The target is the bacterial Clp protease adapter ClpS: MAERETLKTEPPRLYQVVMLNDDYTPMEFVIMVLQEYFKHDLEAATLIMLKIHHEGRGVCGVFTKDLAATKVELVLAAARRAGHPLQCIMEAA

The starting binder is a nanobody: QLQLVESGGGLVQAGGSMRLSCAASRNIRGSLMGWHRQAPGKQRELVAKIILGLVFDADSVKGRFTISRDNTKNTVYLQMNSLKVEDTAVYYCAAQLGIGSEFYWGQGTQVTVSS

Predicted complex (target, then binder):
Amino acid sequence: MAERETLKTEPPRLYQVVMLNDDYTPMEFVIMVLQEYFKHDLEAATLIMLKIHHEGRGVCGVFTKDLAATKVELVLAAARRAGHPLQCIMEAA
Amino acid sequence: QLQLVESGGGLVQAGGSMRLSCAASRNIRGSLMGWHRQAPGKQRELVAKIILGLVFDADSVKGRFTISRDNTKNTVYLQMNSLKVEDTAVYYCAAQLGIGSEFYWGQGTQVTVSS
């Protein structure tokens, strides 16, 4: 017999994952990352990439703190494996 | 170093059509390619841009101009239909390769639309 215990004291703080431009990371790589790690379709990923390109930054998604940190780490690992200087951070939403 | 060379400009009557070509010196797949124009006394403005098959057009040319590319020829096109006198400008091919990168520009090709 399994019991579920729910503890709710306050809503979890949300964080946004943000990509920054850098002059060097290929646009196609950024689109691929947005599709694979943030589940955006091609059109949405391309629009977010264009925002990063033109404005210097763009929000990839909003998550709880631990999940946002995981997304940042996955993006940075993928970029470094591909040889790109892509910067990715998390911020309180 | 990326080089862009435009061709296809000239004189055309209002209501006519014209196709511009932009030959790139190397592979442009995955790059943001575009056409900009500059009329006398005005600032250069975006006309259309394309990346991975997604197309973005300026409102002033929507429905009349079509950007496309042939990756096998490293060439970008601008098909211009229903031309108006106000479309008269020098048309420039542009490329941006990385997020936040500067433009590579062609030399430009003159399009003159007469009434």
């Amino acid at each position: 017999m399994a019991e579920r215990e729910t503890l709710k004291t306050e809503p979890p703080r949300l964080y946004q994952v943000v990509m920054l431009n850098d002059d060097y990371t290929p646009m196609e790589f950024v689109i691929m990352v947005l599709q694979e790690y943030f589940k955006h379709d091609l059109e949405a990923a391309t629009l977010i990439m264009l925002k990063i390109h033109h404005e210097g930054r763009g929000v990839c998604g909003v998550f709880t703190k631990d999940l946002a940190a995981t997304k940042v780490e996955l993006v940075l690992a993928a970029a470094r494996r591909a040889g790109h200087p892509l910067q990715c951070i998390m911020e309180a939403a | 170093q990326l080089q862009l060379v435009e061709s296809g400009g000239g004189l055309v009557q209002a209501g006519g059509s014209m196709r511009l070509s932009c030959a790139a010196s190397r592979n442009i797949r995955g790059s943001l390619m575009g056409w900009h124009r500059q009329a006398p006394g005005k600032q250069r403005e975006l006309v259309a841009k394309i990346i991975l098959g997604l197309v973005f057009d300026a409102d002033s040319v929507k429905g009349r101009f079509t950007i496309s590319r042939d990756n096998t020829k490293n060439t970008v096109y601008l098909q211009m239909n229903s031309l108006k006198v106000e479309d008269t400008a020098v048309y420039y091919c542009a490329a941006q390769l990385g997020i936040g990168s500067e433009f590579y520009w062609g030399q430009g090709t003159q399009v003159t639309v007469s009434s």

The site combines a target loop, N21 to P26, with a helical surface running from M27 to H54. The binder's CDR3 lies along the loop, while CDR1 and CDR2 cover the helices. Numbering is sequential along each chain and follows no antibody scheme. All structures and outcomes here are computed predictions, plausible but untested by experiment. Each step modifies the best design so far, which I call the template.

## Step 1: G100N

Binder G100 hydrogen-bonds through its backbone to target H53. The binder with G100N is predicted to underperform the template badly. No reliable pose emerges, so I can only suspect that this spot has little room for a side chain.

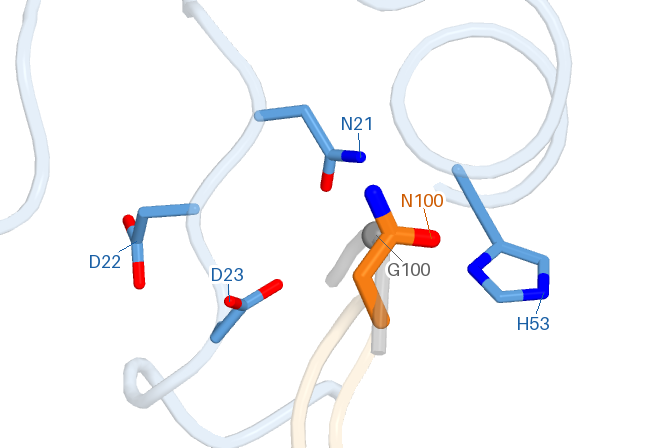
G100N beside target N21, D22, D23 and H53, with the old residue gray, the new one orange and the target's residues blue. Only one of the repeated predictions is pictured each time, with dashes for its possible hydrogen bonds; the description keeps to bonds found in a majority of the models.

## Step 2: L52Y

In CDR2, L52 rests against target E28 and I31. Upon L52Y, the complex is predicted to form more readily. The tyrosine keeps I31, reaches target L42 and hydrogen-bonds to E28, so a larger ring with a polar tip seems to suit this mixed surface. Y52 enters the template.

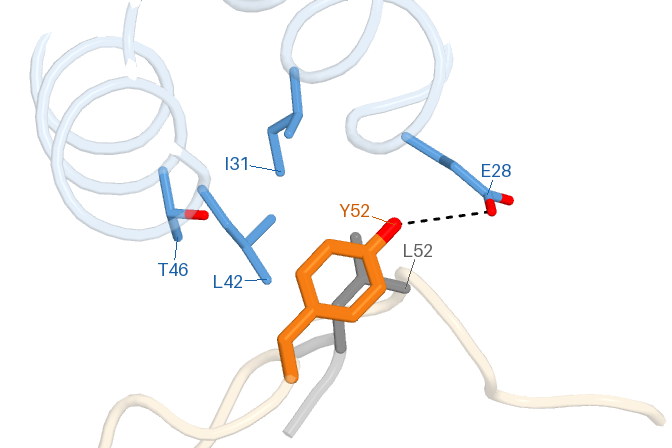
L52Y with target E28, I31, L42 and T46.

## Step 3: G98N

G98 in CDR3 only grazes target D23, T25, P26, M27 and H53. In the model, the G98N variant performs better than the template. The asparagine lies along target D23, Y24, T25 and P26, probably filling unused space with a group suited to the polar loop. N98 is carried forward.

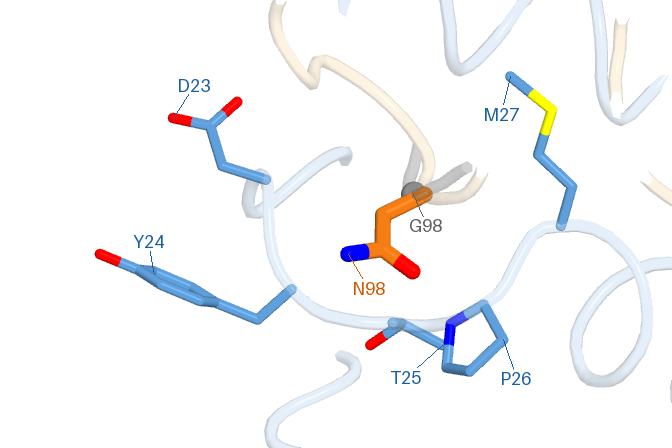
G98N along target D23 to M27.

## Step 4: G100T

Threonine now replaces the glycine whose backbone bonds to target H53. This binder is expected to fall far short of the template. T100 keeps that bond and adds others to target D22 and D23, but binder I99 loses its backbone bond to D23 and its contact with target I52, and binder Q96 stops packing against H53. The branched side chain apparently makes its contacts at its neighbours' expense.

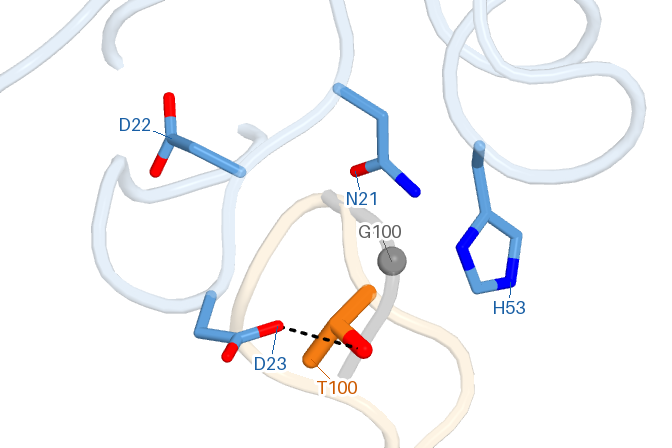
G100T with target N21, D22, D23 and H53.

## Step 5: R29G/I51H/Y52L/I99V

Binder R29 forms a salt bridge with target E28, I51 touches target T46, and Y52 covers target I31 and L42. I99 nestles among target residues including M27, V30 and M49. Upon these substitutions, the complex is predicted to form far less readily, and its pose is uncertain. Losing the charge pair and several hydrophobic contacts at once could explain this, but no single substitution can be blamed.

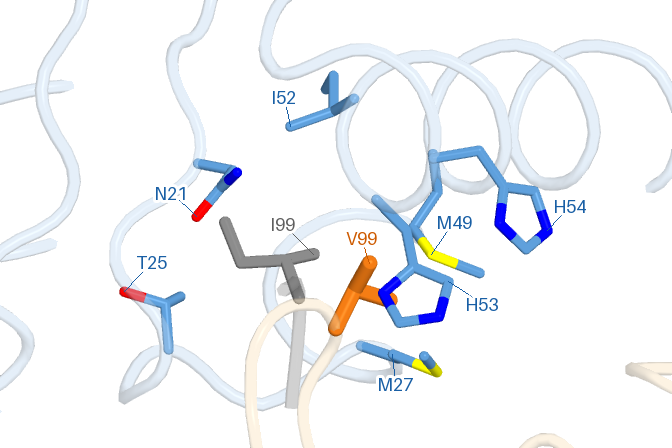
I99V, with the variant laid onto the earlier design's pose, among target N21, T25, M27, M49 and I52 to H54.

## Step 6: L54V

Binder L54 lies on target E43, T46 and L47. The L54V variant is computed to perform on par with the template, which stays unchanged. Valine trades E43 for target L50, and binder I51 moves onto target M27 and L50. This patch seems to accept either aliphatic shape.

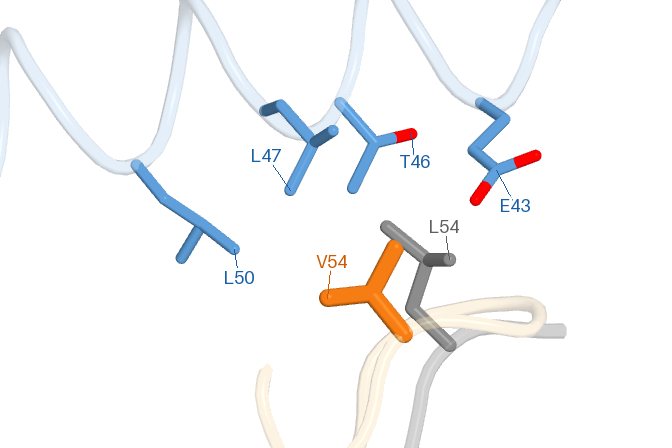
L54V with target E43, T46, L47 and L50.

## Step 7: F56Y

Binder F56 leans on target L50. The binder with F56Y is predicted to match the template, and F56 stays. The tyrosine finds no lasting contact, but binder I51 picks up L50, perhaps compensating.

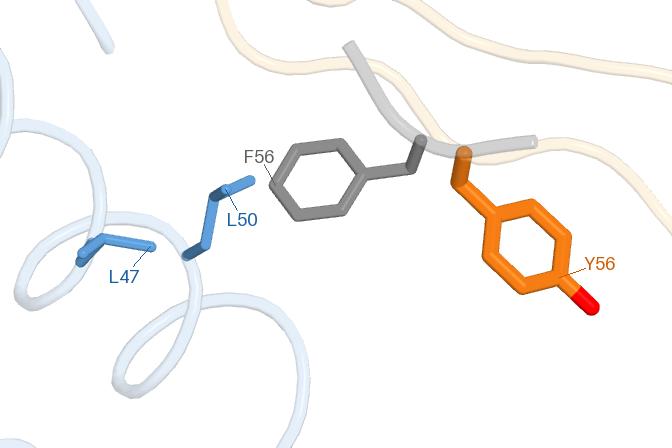
F56Y with target L47 and L50.

## Step 8: L97P

Binder L97 makes a main-chain hydrogen bond with target M27. Upon L97P, the modelled complex forms about as readily, and the template stands. The bond survives, which makes sense if it uses the binder's carbonyl, since proline has no amide hydrogen to donate.

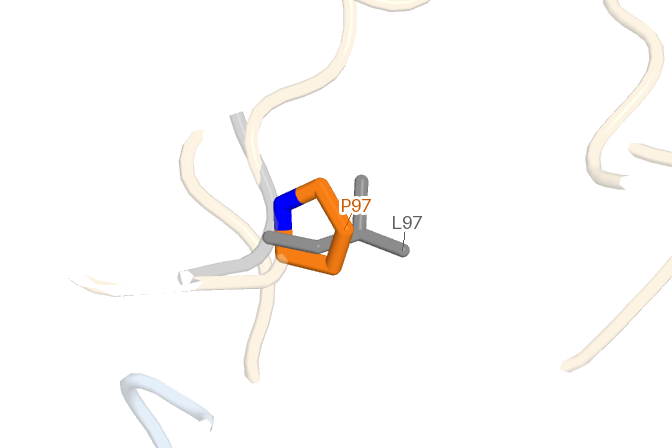
L97P, with no target residue near enough to draw.

## Step 9: L32N

L32 in CDR1 sits against target M27 and L50. The L32N variant is predicted to perform far worse than the template. Asparagine keeps M27 but loses L50, and the CDR3 contacts rearrange. The likely cost is burying a polar amide against a hydrophobic patch that cannot replace its bonds to water.

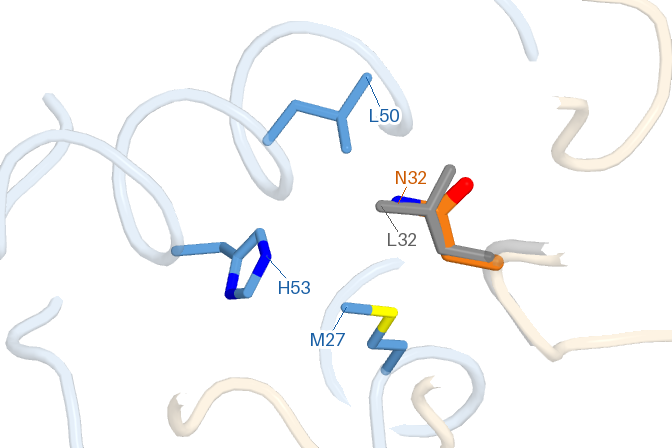
L32N with target M27, L50 and H53.

## Step 10: G30R/Y52M/I99T/G100L

Binder G30 skims target M27 and E28, and Y52 covers target I31 and L42. I99 fills the pocket by target V30 and M49, while G100 bonds to target H53. The substituted binder is expected to underperform the template severely, and it cannot be placed with confidence. A polar group in the pocket and bulk at position 100 are both plausible causes, though neither is isolated here.

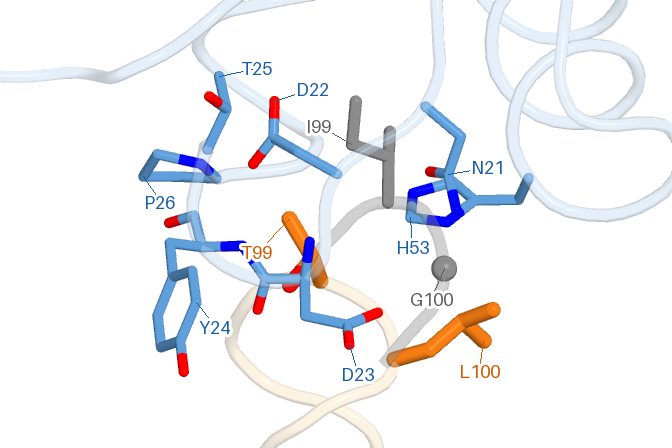
I99T and G100L with target N21 to P26 and H53.

## Step 11: R29I/S31A/Y52L/L54V

Binder R29 pairs with target E28, S31 has no stable partner, and Y52 and L54 span target I31, L42, E43, T46 and L47. Upon these substitutions, the complex is predicted to form about as readily, so none is kept. The salt bridge goes, as does the bond from binder K49 to target H54. Meanwhile L52 touches target E28, I31 and L42, and binder I51 settles on target M27 and I31. This repacking may offset the polar losses.

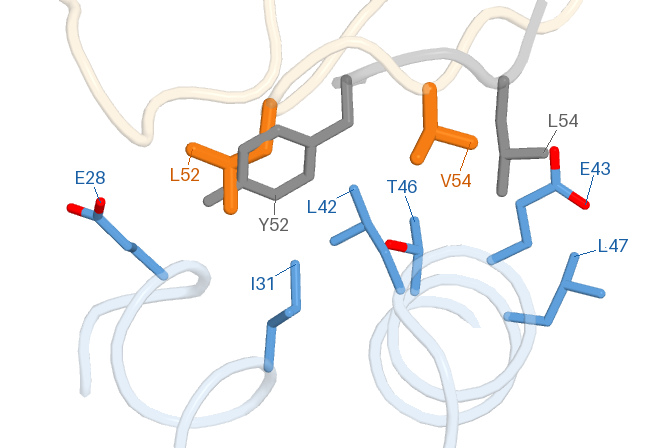
L54V and Y52L with target E28, I31, L42, E43, T46 and L47.

## Step 12: K49L/I51L/Q96Y/L97N

Binder K49 and Q96 hydrogen-bond to target H54 and H53 respectively, I51 touches target T46, and the L97 backbone bonds to target M27. The variant's predicted performance is far below the template's. The pose shifts: L49 meets target T46, L51 target I31 and Y96 target M27, while N97 keeps the backbone bond. Both side-chain bonds to the histidines vanish, and binder L32 leaves target M27 and L50. That displacement may be the main cost, but I cannot assign it to one substitution.

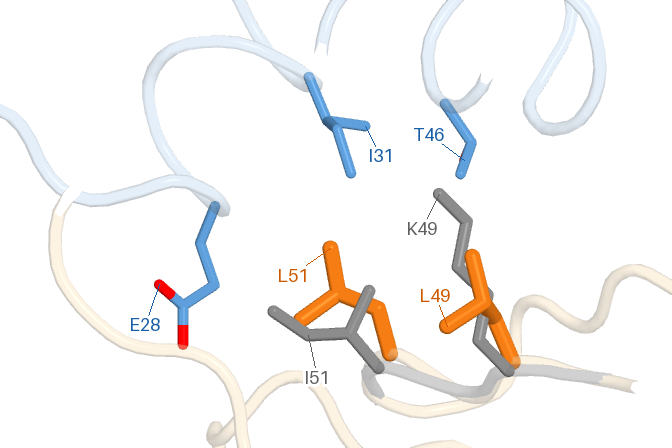
I51L and K49L, with the old binder laid onto the new pose, near target E28, I31 and T46.

## Step 13: G30R

Binder G30 makes only glancing contact with target M27 and E28. The binder with G30R is predicted to underperform the template. Arginine gains a salt bridge to E28, but binder R29 already pairs with that carboxylate. Binder Q96 and I99 also lose some contacts, which may outweigh a redundant charge.

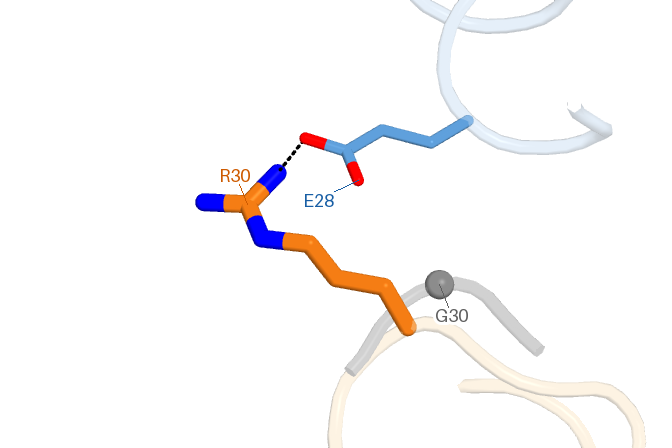
G30R with target E28.

## Step 14: L97I

Binder L97 holds target M27 through the main chain. Upon L97I, the computed complex forms about as readily, and L97 remains. The bond persists, as it does with proline, suggesting that the backbone matters more here than the side chain.

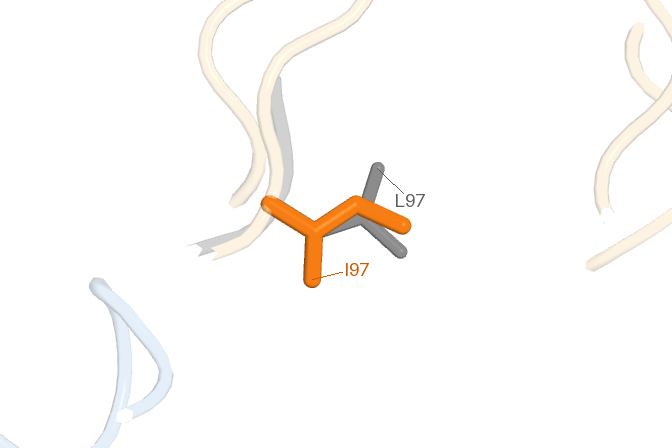
L97I, with no target residue close enough to show.

## Step 15: Y52L/L54V/N98D/I99L

Binder Y52 and L54 cover the target helices, N98 lines target D23 to P26, and I99 occupies the pocket. In the model, this variant performs far worse than the template. D98 loses target D23 and P26, and L99 stays in the pocket without the backbone bond to D23. Since Y52L and L54V are tolerated in step 11, suspicion falls on CDR3, especially repulsion between D98 and target D23, though this is not tested alone.

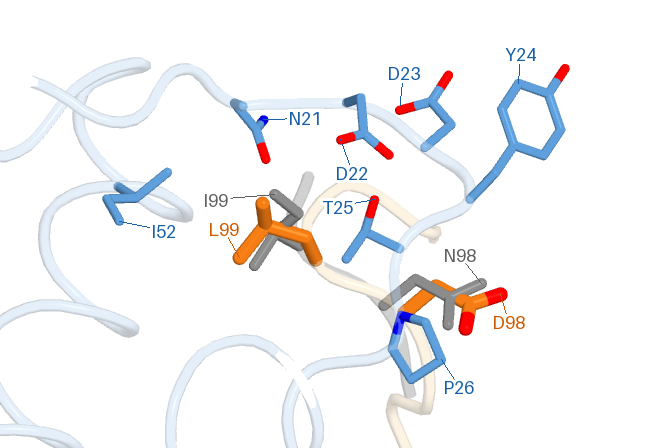
I99L and N98D with target N21 to P26 and I52.

## Step 16: M33V/S101G/E102P/F103P

Binder S101 brushes target D23 and H53, while binder M33, E102 and F103 make no sustained contact. The binder with these substitutions is predicted to outbind the template, and all are carried forward. The G101 backbone now hydrogen-bonds to target D23, while the others remain off the interface. The prolines may stiffen CDR3 and V33 may adjust the packing beneath it, but the gain belongs to the set.

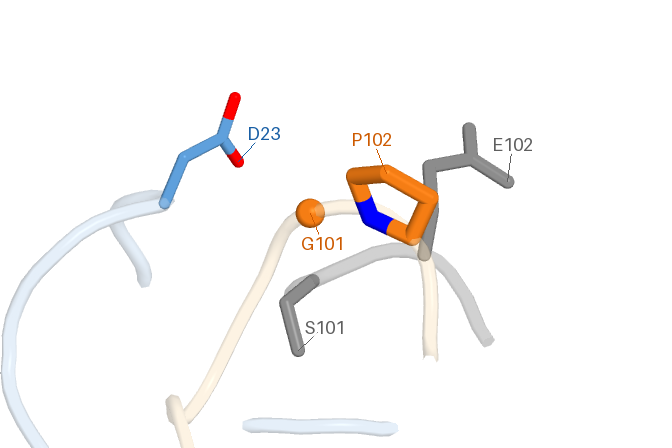
S101G and E102P with target D23.

## Step 17: R29L/D57Y/L97P/I99L

Binder R29 pairs with target E28, D57 has no regular partner, L97 bonds to target M27, and I99 fills the pocket. Upon these substitutions, the complex is expected to form about as readily, leaving the template unchanged. The salt bridge is lost, but P97 keeps its bond and L99 contacts target N21, V30, M49 and I52. The pocket seems to accept leucine, which strengthens the suspicion about N98D in step 15.

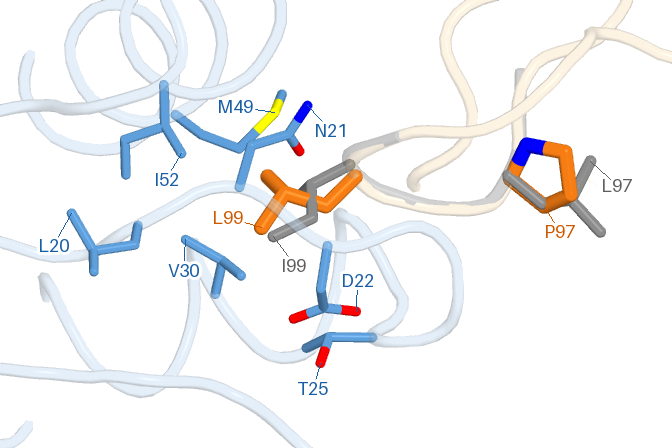
I99L and L97P with target L20, N21, D22, T25, V30, M49 and I52.

## Step 18: L32M

Binder L32 bridges target M27 and L50. The L32M variant is predicted to perform level with the template and is not adopted. Methionine keeps both contacts, unlike asparagine, so hydrophobicity and reach probably matter more than exact shape.

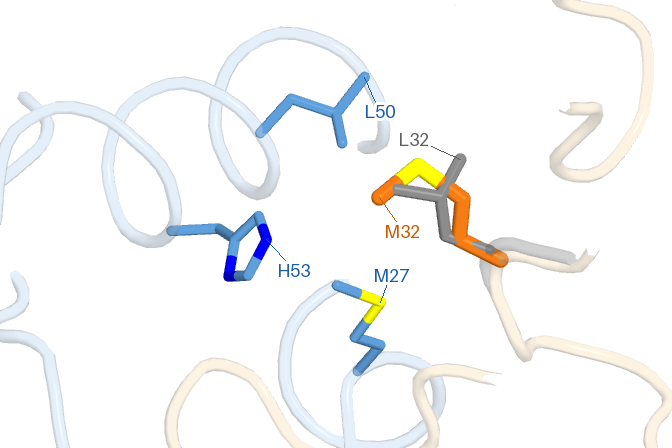
L32M with target M27, L50 and H53.

## Step 19: G100V

In this template, the binder's G100 backbone bonds to target N21 and D22. The binder with G100V is predicted to underperform the template. Valine presses against target N21, D22 and D23, but the bond to N21 goes and binder N98 no longer packs against D23. Again, a side chain here appears to disturb the fit between the two loops.

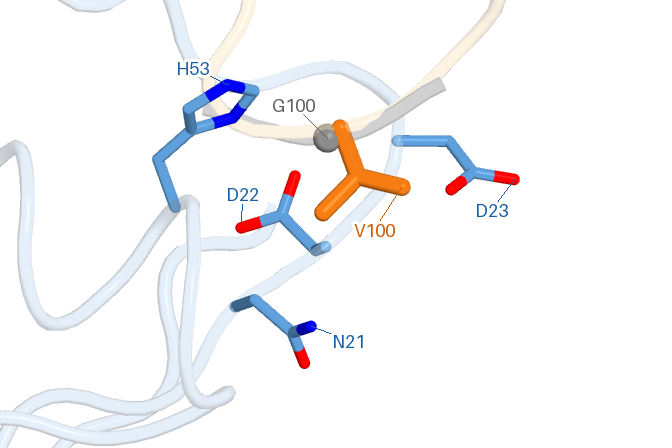
G100V with target N21, D22, D23 and H53.

## The resulting design

The best design is the template from step 16, carrying M33V/L52Y/G98N/S101G/E102P/F103P: QLQLVESGGGLVQAGGSMRLSCAASRNIRGSLVGWHRQAPGKQRELVAKIIYGLVFDADSVKGRFTISRDNTKNTVYLQMNSLKVEDTAVYYCAAQLNIGGPPYWGQGTQVTVSS

It is predicted to bind far better than the starting nanobody, and its interface is modelled with confidence.

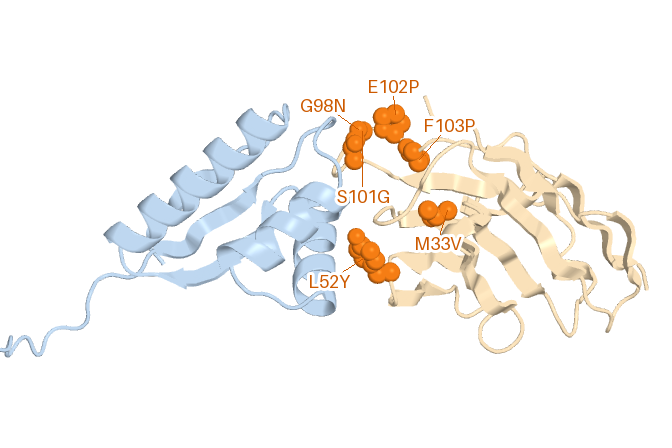
The whole final complex, with the target pale blue, the binder pale orange and the side chains that differ from the start as orange spheres.

## What ClpS wants from a binder

The predictions favor a CDR3 whose backbone hydrogen-bonds along target N21 to M27, with isoleucine, or possibly leucine, at binder position 99 reaching toward target V30 and M49. Around that anchor they prefer a neutral asparagine at 98, glycine at 100, and G101, P102 and P103 together with V33. Position 97 accepts leucine, isoleucine or proline.

On the helices, they favor leucine or methionine at binder position 32 against target M27 and L50, tyrosine at 52 over target I31 and L42, and an aliphatic residue at 54. The salt bridge from binder R29 looks dispensable.

They argue against a side chain at binder position 100, a polar residue at 32, arginine at 30 and, less certainly, an acid at 98 or a polar residue at 99. Added contacts are no guarantee of a better prediction, particularly when they disturb the fit of CDR3.